# Reshaping an antibody interface on a bacterial four helix bundle protein

This site on a bacterial four helix bundle protein poses a mixed chemical problem. Its helices expose hydrophobic side chains that need nonpolar cover, while the adjoining loops carry arginines that are costly to bury without polar partners. An antibody Fv has to accommodate both. All structures here are computed, so every effect on binding is a prediction rather than a measurement.

Target: MLKSGTAIGALIREAQQAESRADFIHKLSIALKEANETEYWIDLLYQSQLIEKKGYESIKPDIVELLKLLTSIIKSTKNRRDNG

Starting Fv: VH: EVQLQQSGPELVQPGASVKISCKTSGYSFLSNLLHWVKQSHGKSLEWIGGIIPGLGLISYKQSFKDKATLTVDKSSSTAYMELNSLTSEDSAVYYCATEFGDYWGQGTLVTVSA VL: DILLTQSPAILSVSPGERVSFSCRASQSVDDDLHWFQQRINGSPRLLIEYATKLASGIPSRFSGSGSGTDFTLTINSVESEDIADYYCQQGDYYPPTFGSGTKLEIK

In silico complex, binder last:
Amino acid sequence: MLKSGTAIGALIREAQQAESRADFIHKLSIALKEANETEYWIDLLYQSQLIEKKGYESIKPDIVELLKLLTSIIKSTKNRRDNG
Amino acid sequence: EVQLQQSGPELVQPGASVKISCKTSGYSFLSNLLHWVKQSHGKSLEWIGGIIPGLGLISYKQSFKDKATLTVDKSSSTAYMELNSLTSEDSAVYYCATEFGDYWGQGTLVTVSA
Amino acid sequence: DILLTQSPAILSVSPGERVSFSCRASQSVDDDLHWFQQRINGSPRLLIEYATKLASGIPSRFSGSGSGTDFTLTINSVESEDIADYYCQQGDYYPPTFGSGTKLEIK
């Protein structure tokens, strides 16, 4: 959980330094993959009673919002190129 | 309909700072890259930097890293660019624009008096 | 940074003539090349995106062609409202860069 959250932030920061549009999308796609894995792990930890309900409810909405943002950005860029 | 409304013209003294606003509506402010562009009188356009508000993702052209600061107010869907330590070389029209350039603000004229 | 070289600097034509604008990139930008119109005292206006795709609301007399390093914007039959500066812009590499522009004058 903490390791995956740190990795997502680092990947977004790496995207700030992208040299091309393709590099930018690639780095954000990796961040999206990490965000999906983070959601999986926090759900598993909660279901396994390794984190409390209050902790889960504090983190889950933030990761869901991040997933939505990353998905939207990546999809928008790909759709614009293909269809305009 | 997408709209980008910029703040009005600025007349400032050398060494001062100026903060230009770009109020947006009609599109997803948080998930789209917003660009800032400089156009000196009679010259071409120069990209300054961009910001994706929802991610806090900011990118600058190297030459503007120490000149410009990009911020946003998410609640009002407004982007800001602050230019510091102004010189006559900073006199220009400054634009905000959506990621793909299909919508532009009306421009903000900044004049730095000699 | 990718240098975009536009030629000529000025085009002077009569209404109804066909005109072409040239943009050459210092290295390949694939099809990530876009064309903008800027009328006097106006904001830039997107005409063509991704080399050939006509932007929304742009008259069909505008068209774009090319890929890689050599790109062309064409106005099939020039109208008086087309008096403007025209810029190409690449978005393939950061920072995005613009060409120096071509001014269109109507006789």

Antibody residues are marked HC (heavy chain) or LC (light chain) and numbered sequentially along each chain; unmarked residues belong to the target. Initially, HC I52, L55 and L57 cover a hydrophobic patch formed by I12, F24, L69, L70 and I73. Acidic antibody residues pair with R21, R80 and R81, and LC Y94 lies along the loop from A18 to R21. Each step is compared with the working design, the best one so far.

1. HC G54M in CDR-H2 is combined with LC D92H in CDR-L3, and predicted binding is sharply reduced. Beforehand, HC G54 grazes L69 and LC D92 makes a backbone hydrogen bond with R21. The variant has no reliable modelled pose, so contacts cannot show which swap is responsible.

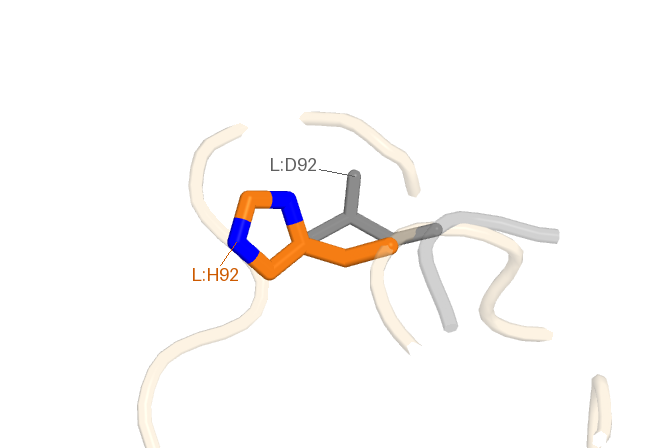
The LC D92H swap, with the old side chain gray and the new one orange; target residues, blue in these close-ups, are too distant to appear here. Only one of the repeated predictions is pictured each time, with dashes for its possible hydrogen bonds; a bond that most other predictions lack is treated as absent in the text.

2. With HC L33W in CDR-H1, computed binding goes up. The leucine has no consistent target contact, whereas tryptophan packs against F24. Its broad ring probably spans a gap that leucine cannot. This variant becomes the working design.

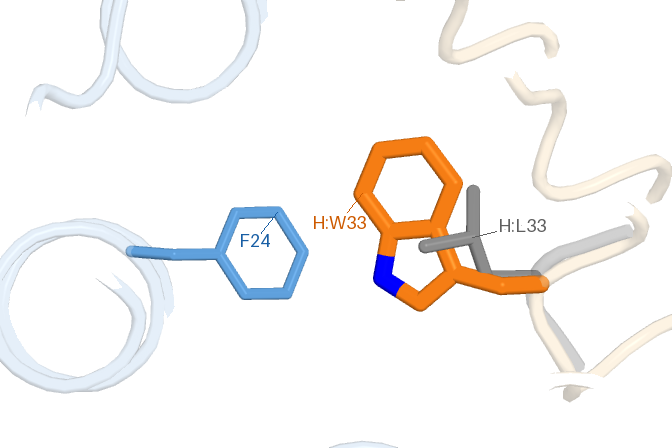
HC L33W beside target F24.

3. Pairing HC W33I with HC F100H in CDR-H3 gives a predicted loss. Isoleucine gives up the F24 contact. Histidine keeps phenylalanine's packing on R80 and adds a hydrogen bond to the S76 backbone. Losing the tryptophan ring plausibly outweighs that addition, and the pair is dropped.

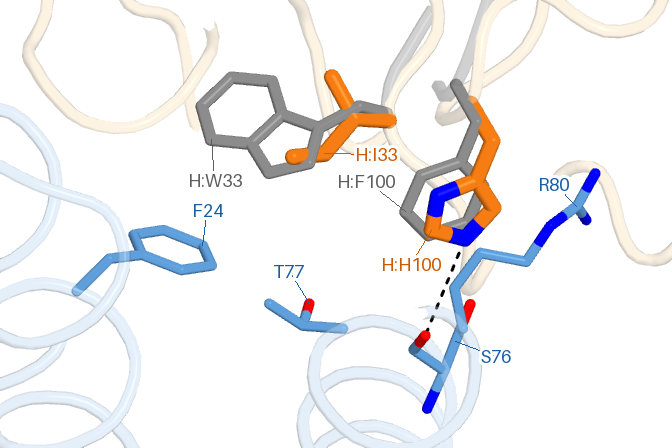
HC F100H and HC W33I with target F24, S76, T77 and R80.

4. HC I58T in CDR-H2 leaves predicted binding essentially unchanged. Both residues hydrogen-bond to Q16 through their backbone, which may explain why the side chain matters little. Contacts with R21 appear elsewhere without a net benefit, and isoleucine stays.

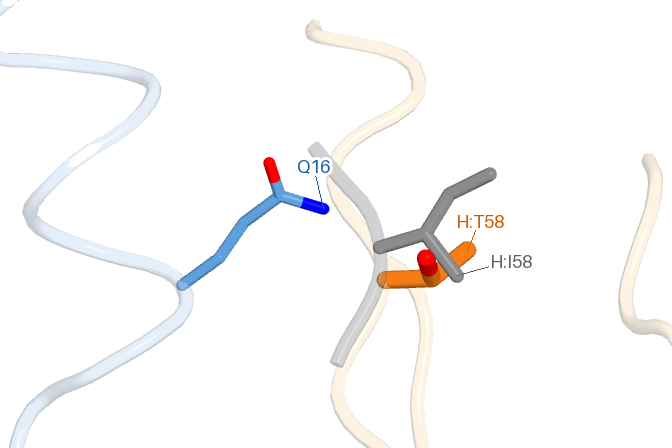
HC I58T next to target Q16.

5. After LC G91S in CDR-L3, computed binding holds about level. Serine preserves the backbone hydrogen bond to R21 and adds another through its hydroxyl, which may merely replace a bond to water. The working design keeps glycine.

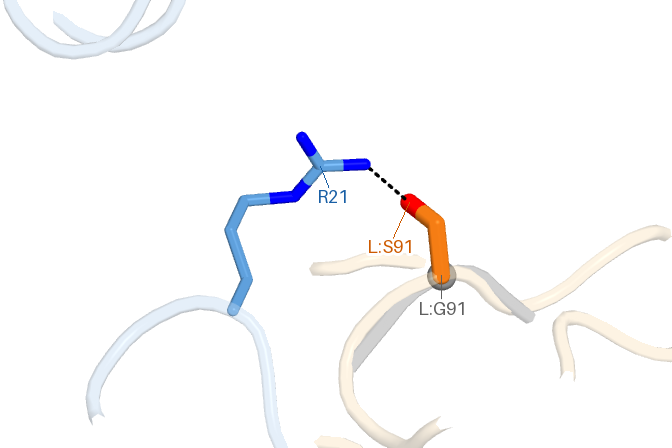
LC G91S and target R21.

6. HC F100H is combined with LC D92A, and the modelled interface improves. Histidine again packs on R80 and bonds to the S76 backbone, offering a polar ring nitrogen that phenylalanine lacks. Alanine retains the backbone bond with R21, which needs no acidic side chain. Elsewhere, HC S31 bonds to S76, HC W33 reaches T77 and HC L55 reaches I12. Neither swap can take sole credit, and both are carried forward.

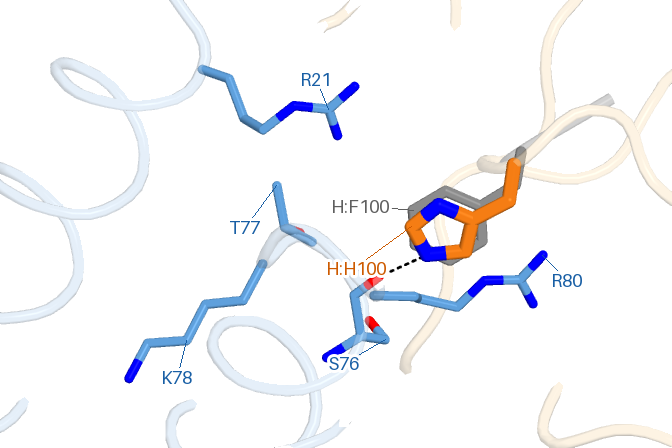
HC F100H among target R21, S76, T77, K78 and R80.

7. HC S31L in CDR-H1 and LC Y93R in CDR-L3 together bring a large predicted loss. Leucine packs on L69 and S72 but lacks serine's backbone bond to S76. Arginine only skims E19 and S20, where tyrosine packed against S20, and it may be unwelcome so near R21. The salt bridge from HC E99 to R21 also disappears. Both swaps are discarded.

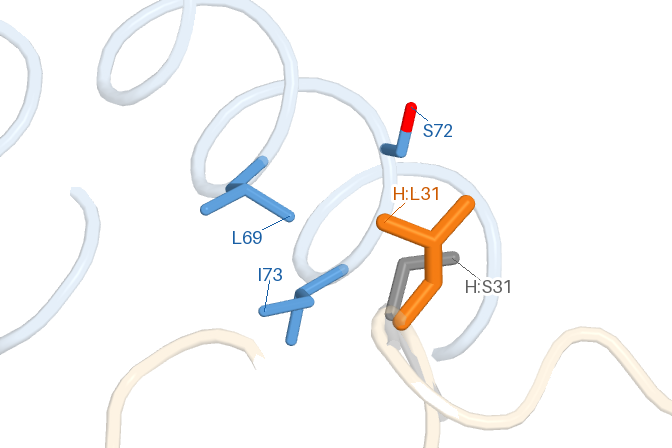
HC S31L with target L69, S72 and I73.

8. HC L30V in CDR-H1 makes no appreciable difference to predicted binding. Either side chain only brushes L69, so shortening it probably costs little. Leucine remains.

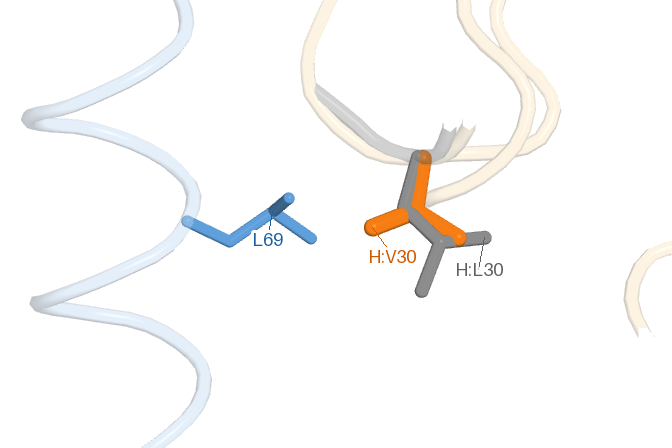
HC L30V near target L69.

9. When HC S31N accompanies HC G54Y, computed binding goes down steeply. Asparagine contacts L69 and bonds to S72, but the S76 bond is gone. Tyrosine adds packing on E65 and L69, while HC W33 loses T77, HC I52 loses F24 and HC L55 loses L70. The added bulk may push these loops off their seat. Neither swap is kept.

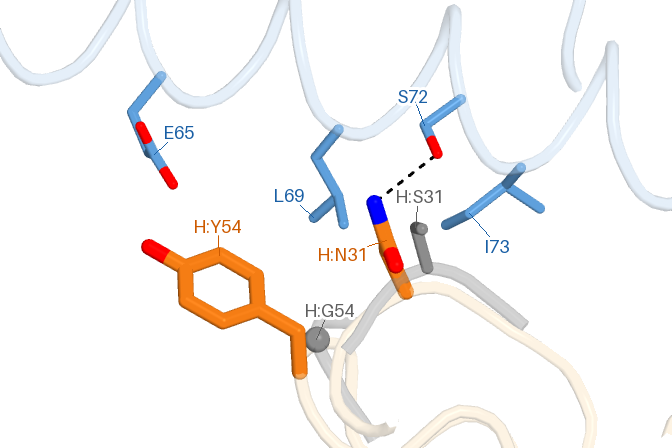
HC S31N and HC G54Y facing target E65, L69, S72 and I73.

10. HC I58T, now tried on the updated working design, leaves predicted binding about the same. Isoleucine makes only marginal contact with Q16 in this model, and threonine forms the backbone hydrogen bond. That difference appears to count for little, and the swap is not adopted.

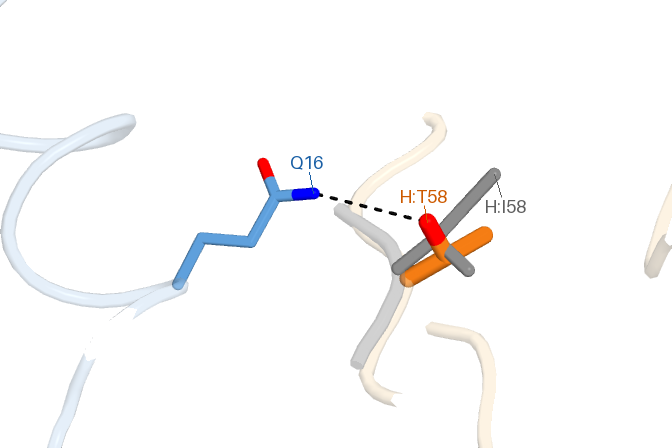
HC I58T alongside target Q16.

11. With HC S31L and HC H100W, the modelled interface deteriorates. Leucine again covers L69 and S72, and tryptophan spreads across R21, T77 and R80. However, both positions lose their hydrogen bonds to S76, and HC E99 loses its salt bridge with R21. Extra packing seems a poor trade for these polar contacts, so the working design stands.

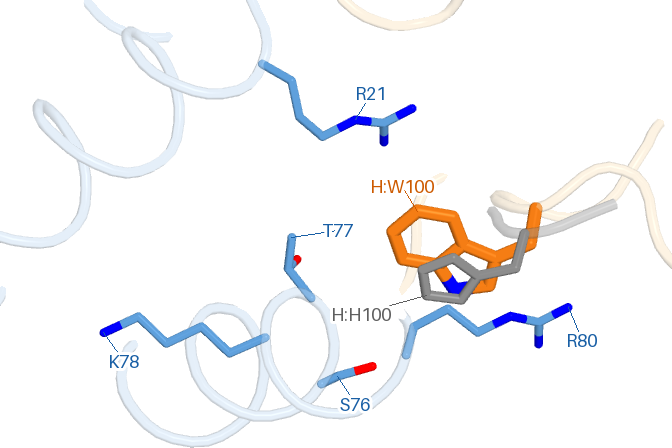
HC H100W with target R21, S76, T77, K78 and R80.

12. Predicted binding barely moves with LC G91D. A salt bridge to R21 replaces glycine's backbone bond, while LC Y50 loses a hydrogen bond to N79. R21 already has acidic company, so another carboxylate may add little. Glycine is retained.

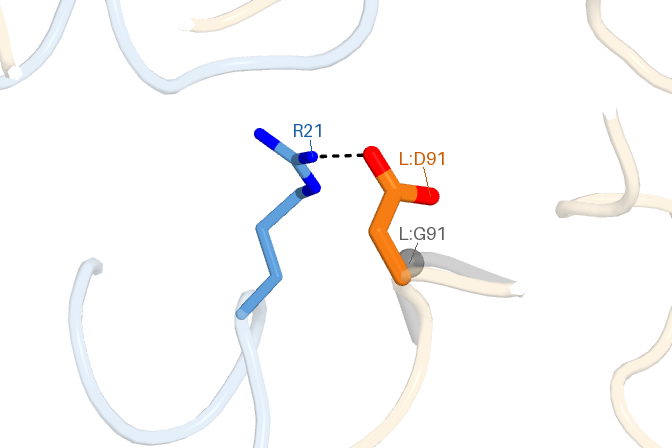
LC G91D beside target R21.

13. LC Y50I and LC K53N, both in CDR-L2, yield a predicted gain. Isoleucine preserves packing on N79, R80 and R81 without tyrosine's hydrogen bonds, and LC D32 now bonds to N79. Asparagine gives up lysine's bond to the R80 backbone and scarcely meets the target. Removing a positive charge near R80 and R81 could help, as could the more compact isoleucine, but their effects are not separated. Both join the working design.

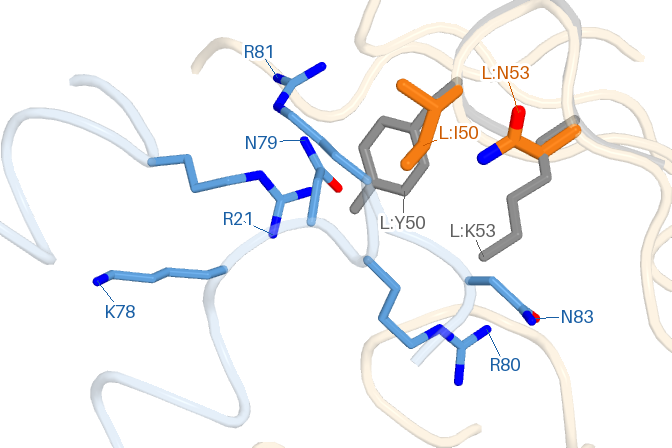
LC Y50I and LC K53N with target R21, K78, N79, R80, R81 and N83.

14. HC W33L and HC H100F restore the starting residues, and predicted binding is greatly reduced. Tryptophan's packing on F24 and T77 vanishes, along with its hydrogen bond to T77. Phenylalanine packs on S76 and R80 and makes a backbone bond to R80, but cannot supply histidine's bond to S76. HC D102 also loses its salt bridge with R80. The result agrees with the isolated benefit of HC W33 in step 2, and the reversal is rejected.

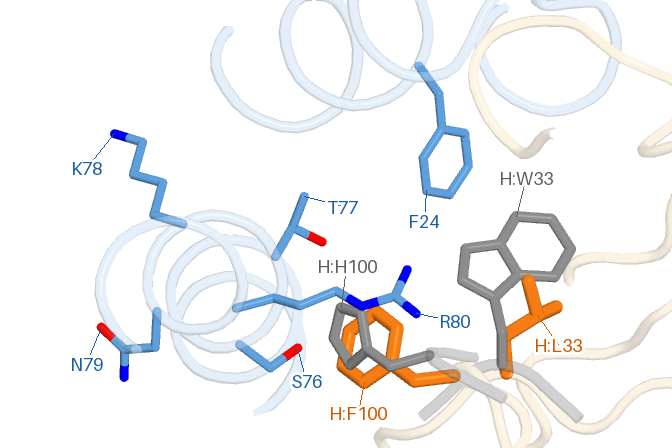
HC H100F and HC W33L with target F24, S76, T77, K78, N79 and R80.

15. Computed binding goes down with HC L55A in CDR-H2 plus LC G91L. HC L55 covers I12, L69, L70 and I73, whereas alanine hardly reaches L69 and I73. LC L91 loses the backbone bond to R21. Uncovering the hydrophobic patch and loosening the hold on R21 could each contribute, and the pair is set aside.

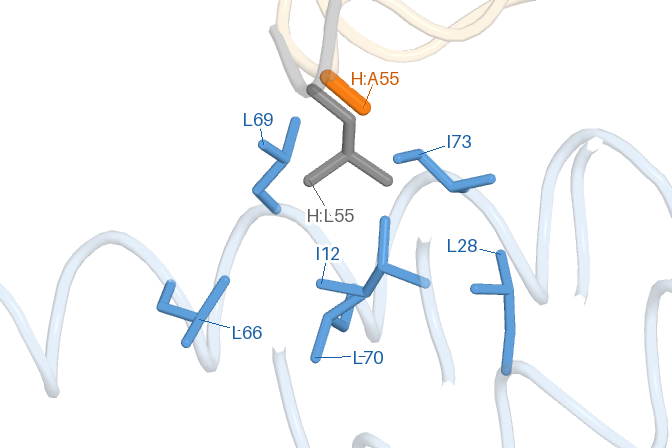
HC L55A over target I12, L28, L66, L69, L70 and I73.

16. Combining HC N32Y in CDR-H1 with HC I58Y makes the modelled interface deteriorate markedly. HC Y32 packs on S76, which asparagine only grazed, while HC Y58 loses the backbone bond to Q16. HC S31 no longer bonds to S76, and HC W33 lets go of T77, suggesting that the larger rings disturb the fit. Neither is carried forward.

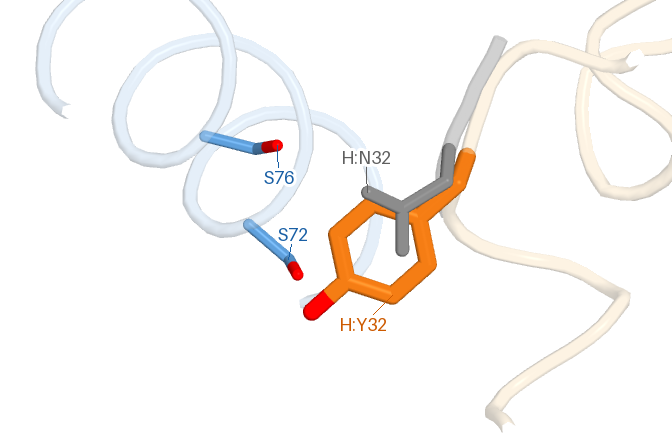
HC N32Y near target S72 and S76.

The best design overall comes from step 13 and carries HC L33W, HC F100H, LC Y50I, LC K53N and LC D92A. Its predicted binding is far better than that of the starting Fv, and its interface is modelled with confidence.

Final Fv: VH: EVQLQQSGPELVQPGASVKISCKTSGYSFLSNWLHWVKQSHGKSLEWIGGIIPGLGLISYKQSFKDKATLTVDKSSSTAYMELNSLTSEDSAVYYCATEHGDYWGQGTLVTVSA VL: DILLTQSPAILSVSPGERVSFSCRASQSVDDDLHWFQQRINGSPRLLIEIATNLASGIPSRFSGSGSGTDFTLTINSVESEDIADYYCQQGAYYPPTFGSGTKLEIK

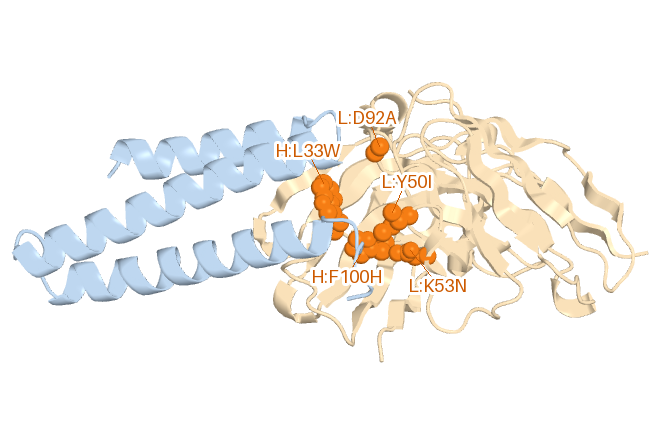
The final complex, with the target pale blue, the antibody pale orange and the side chains that differ from the start shown as orange spheres.

On the helices, the predictions favor hydrophobic cover bordered by hydrogen bonds. The clearest preference is tryptophan at HC 33, against F24 and T77. HC I52, L55 and L57 supply aliphatic cover for the surrounding patch, while a small serine at HC 31 and histidine at HC 100 hold S76.

At the loops, the favored design places acids against the arginines: HC E99 and LC D32 at R21, HC D102 and LC E49 at R80, and LC D31 at R81. It has compact, uncharged residues at LC 50 and 53, tyrosines at LC 93 and 94, and small residues at LC 91 and 92 whose backbones bond to R21. An extra polar partner at LC 91 brings no predicted benefit.

The predictions argue against shrinking HC 33. More tentatively, since these swaps come only in pairs, they disfavor trimming HC 55, adding bulk at HC 31, 32 or 54, and placing positive charge near the target's arginines.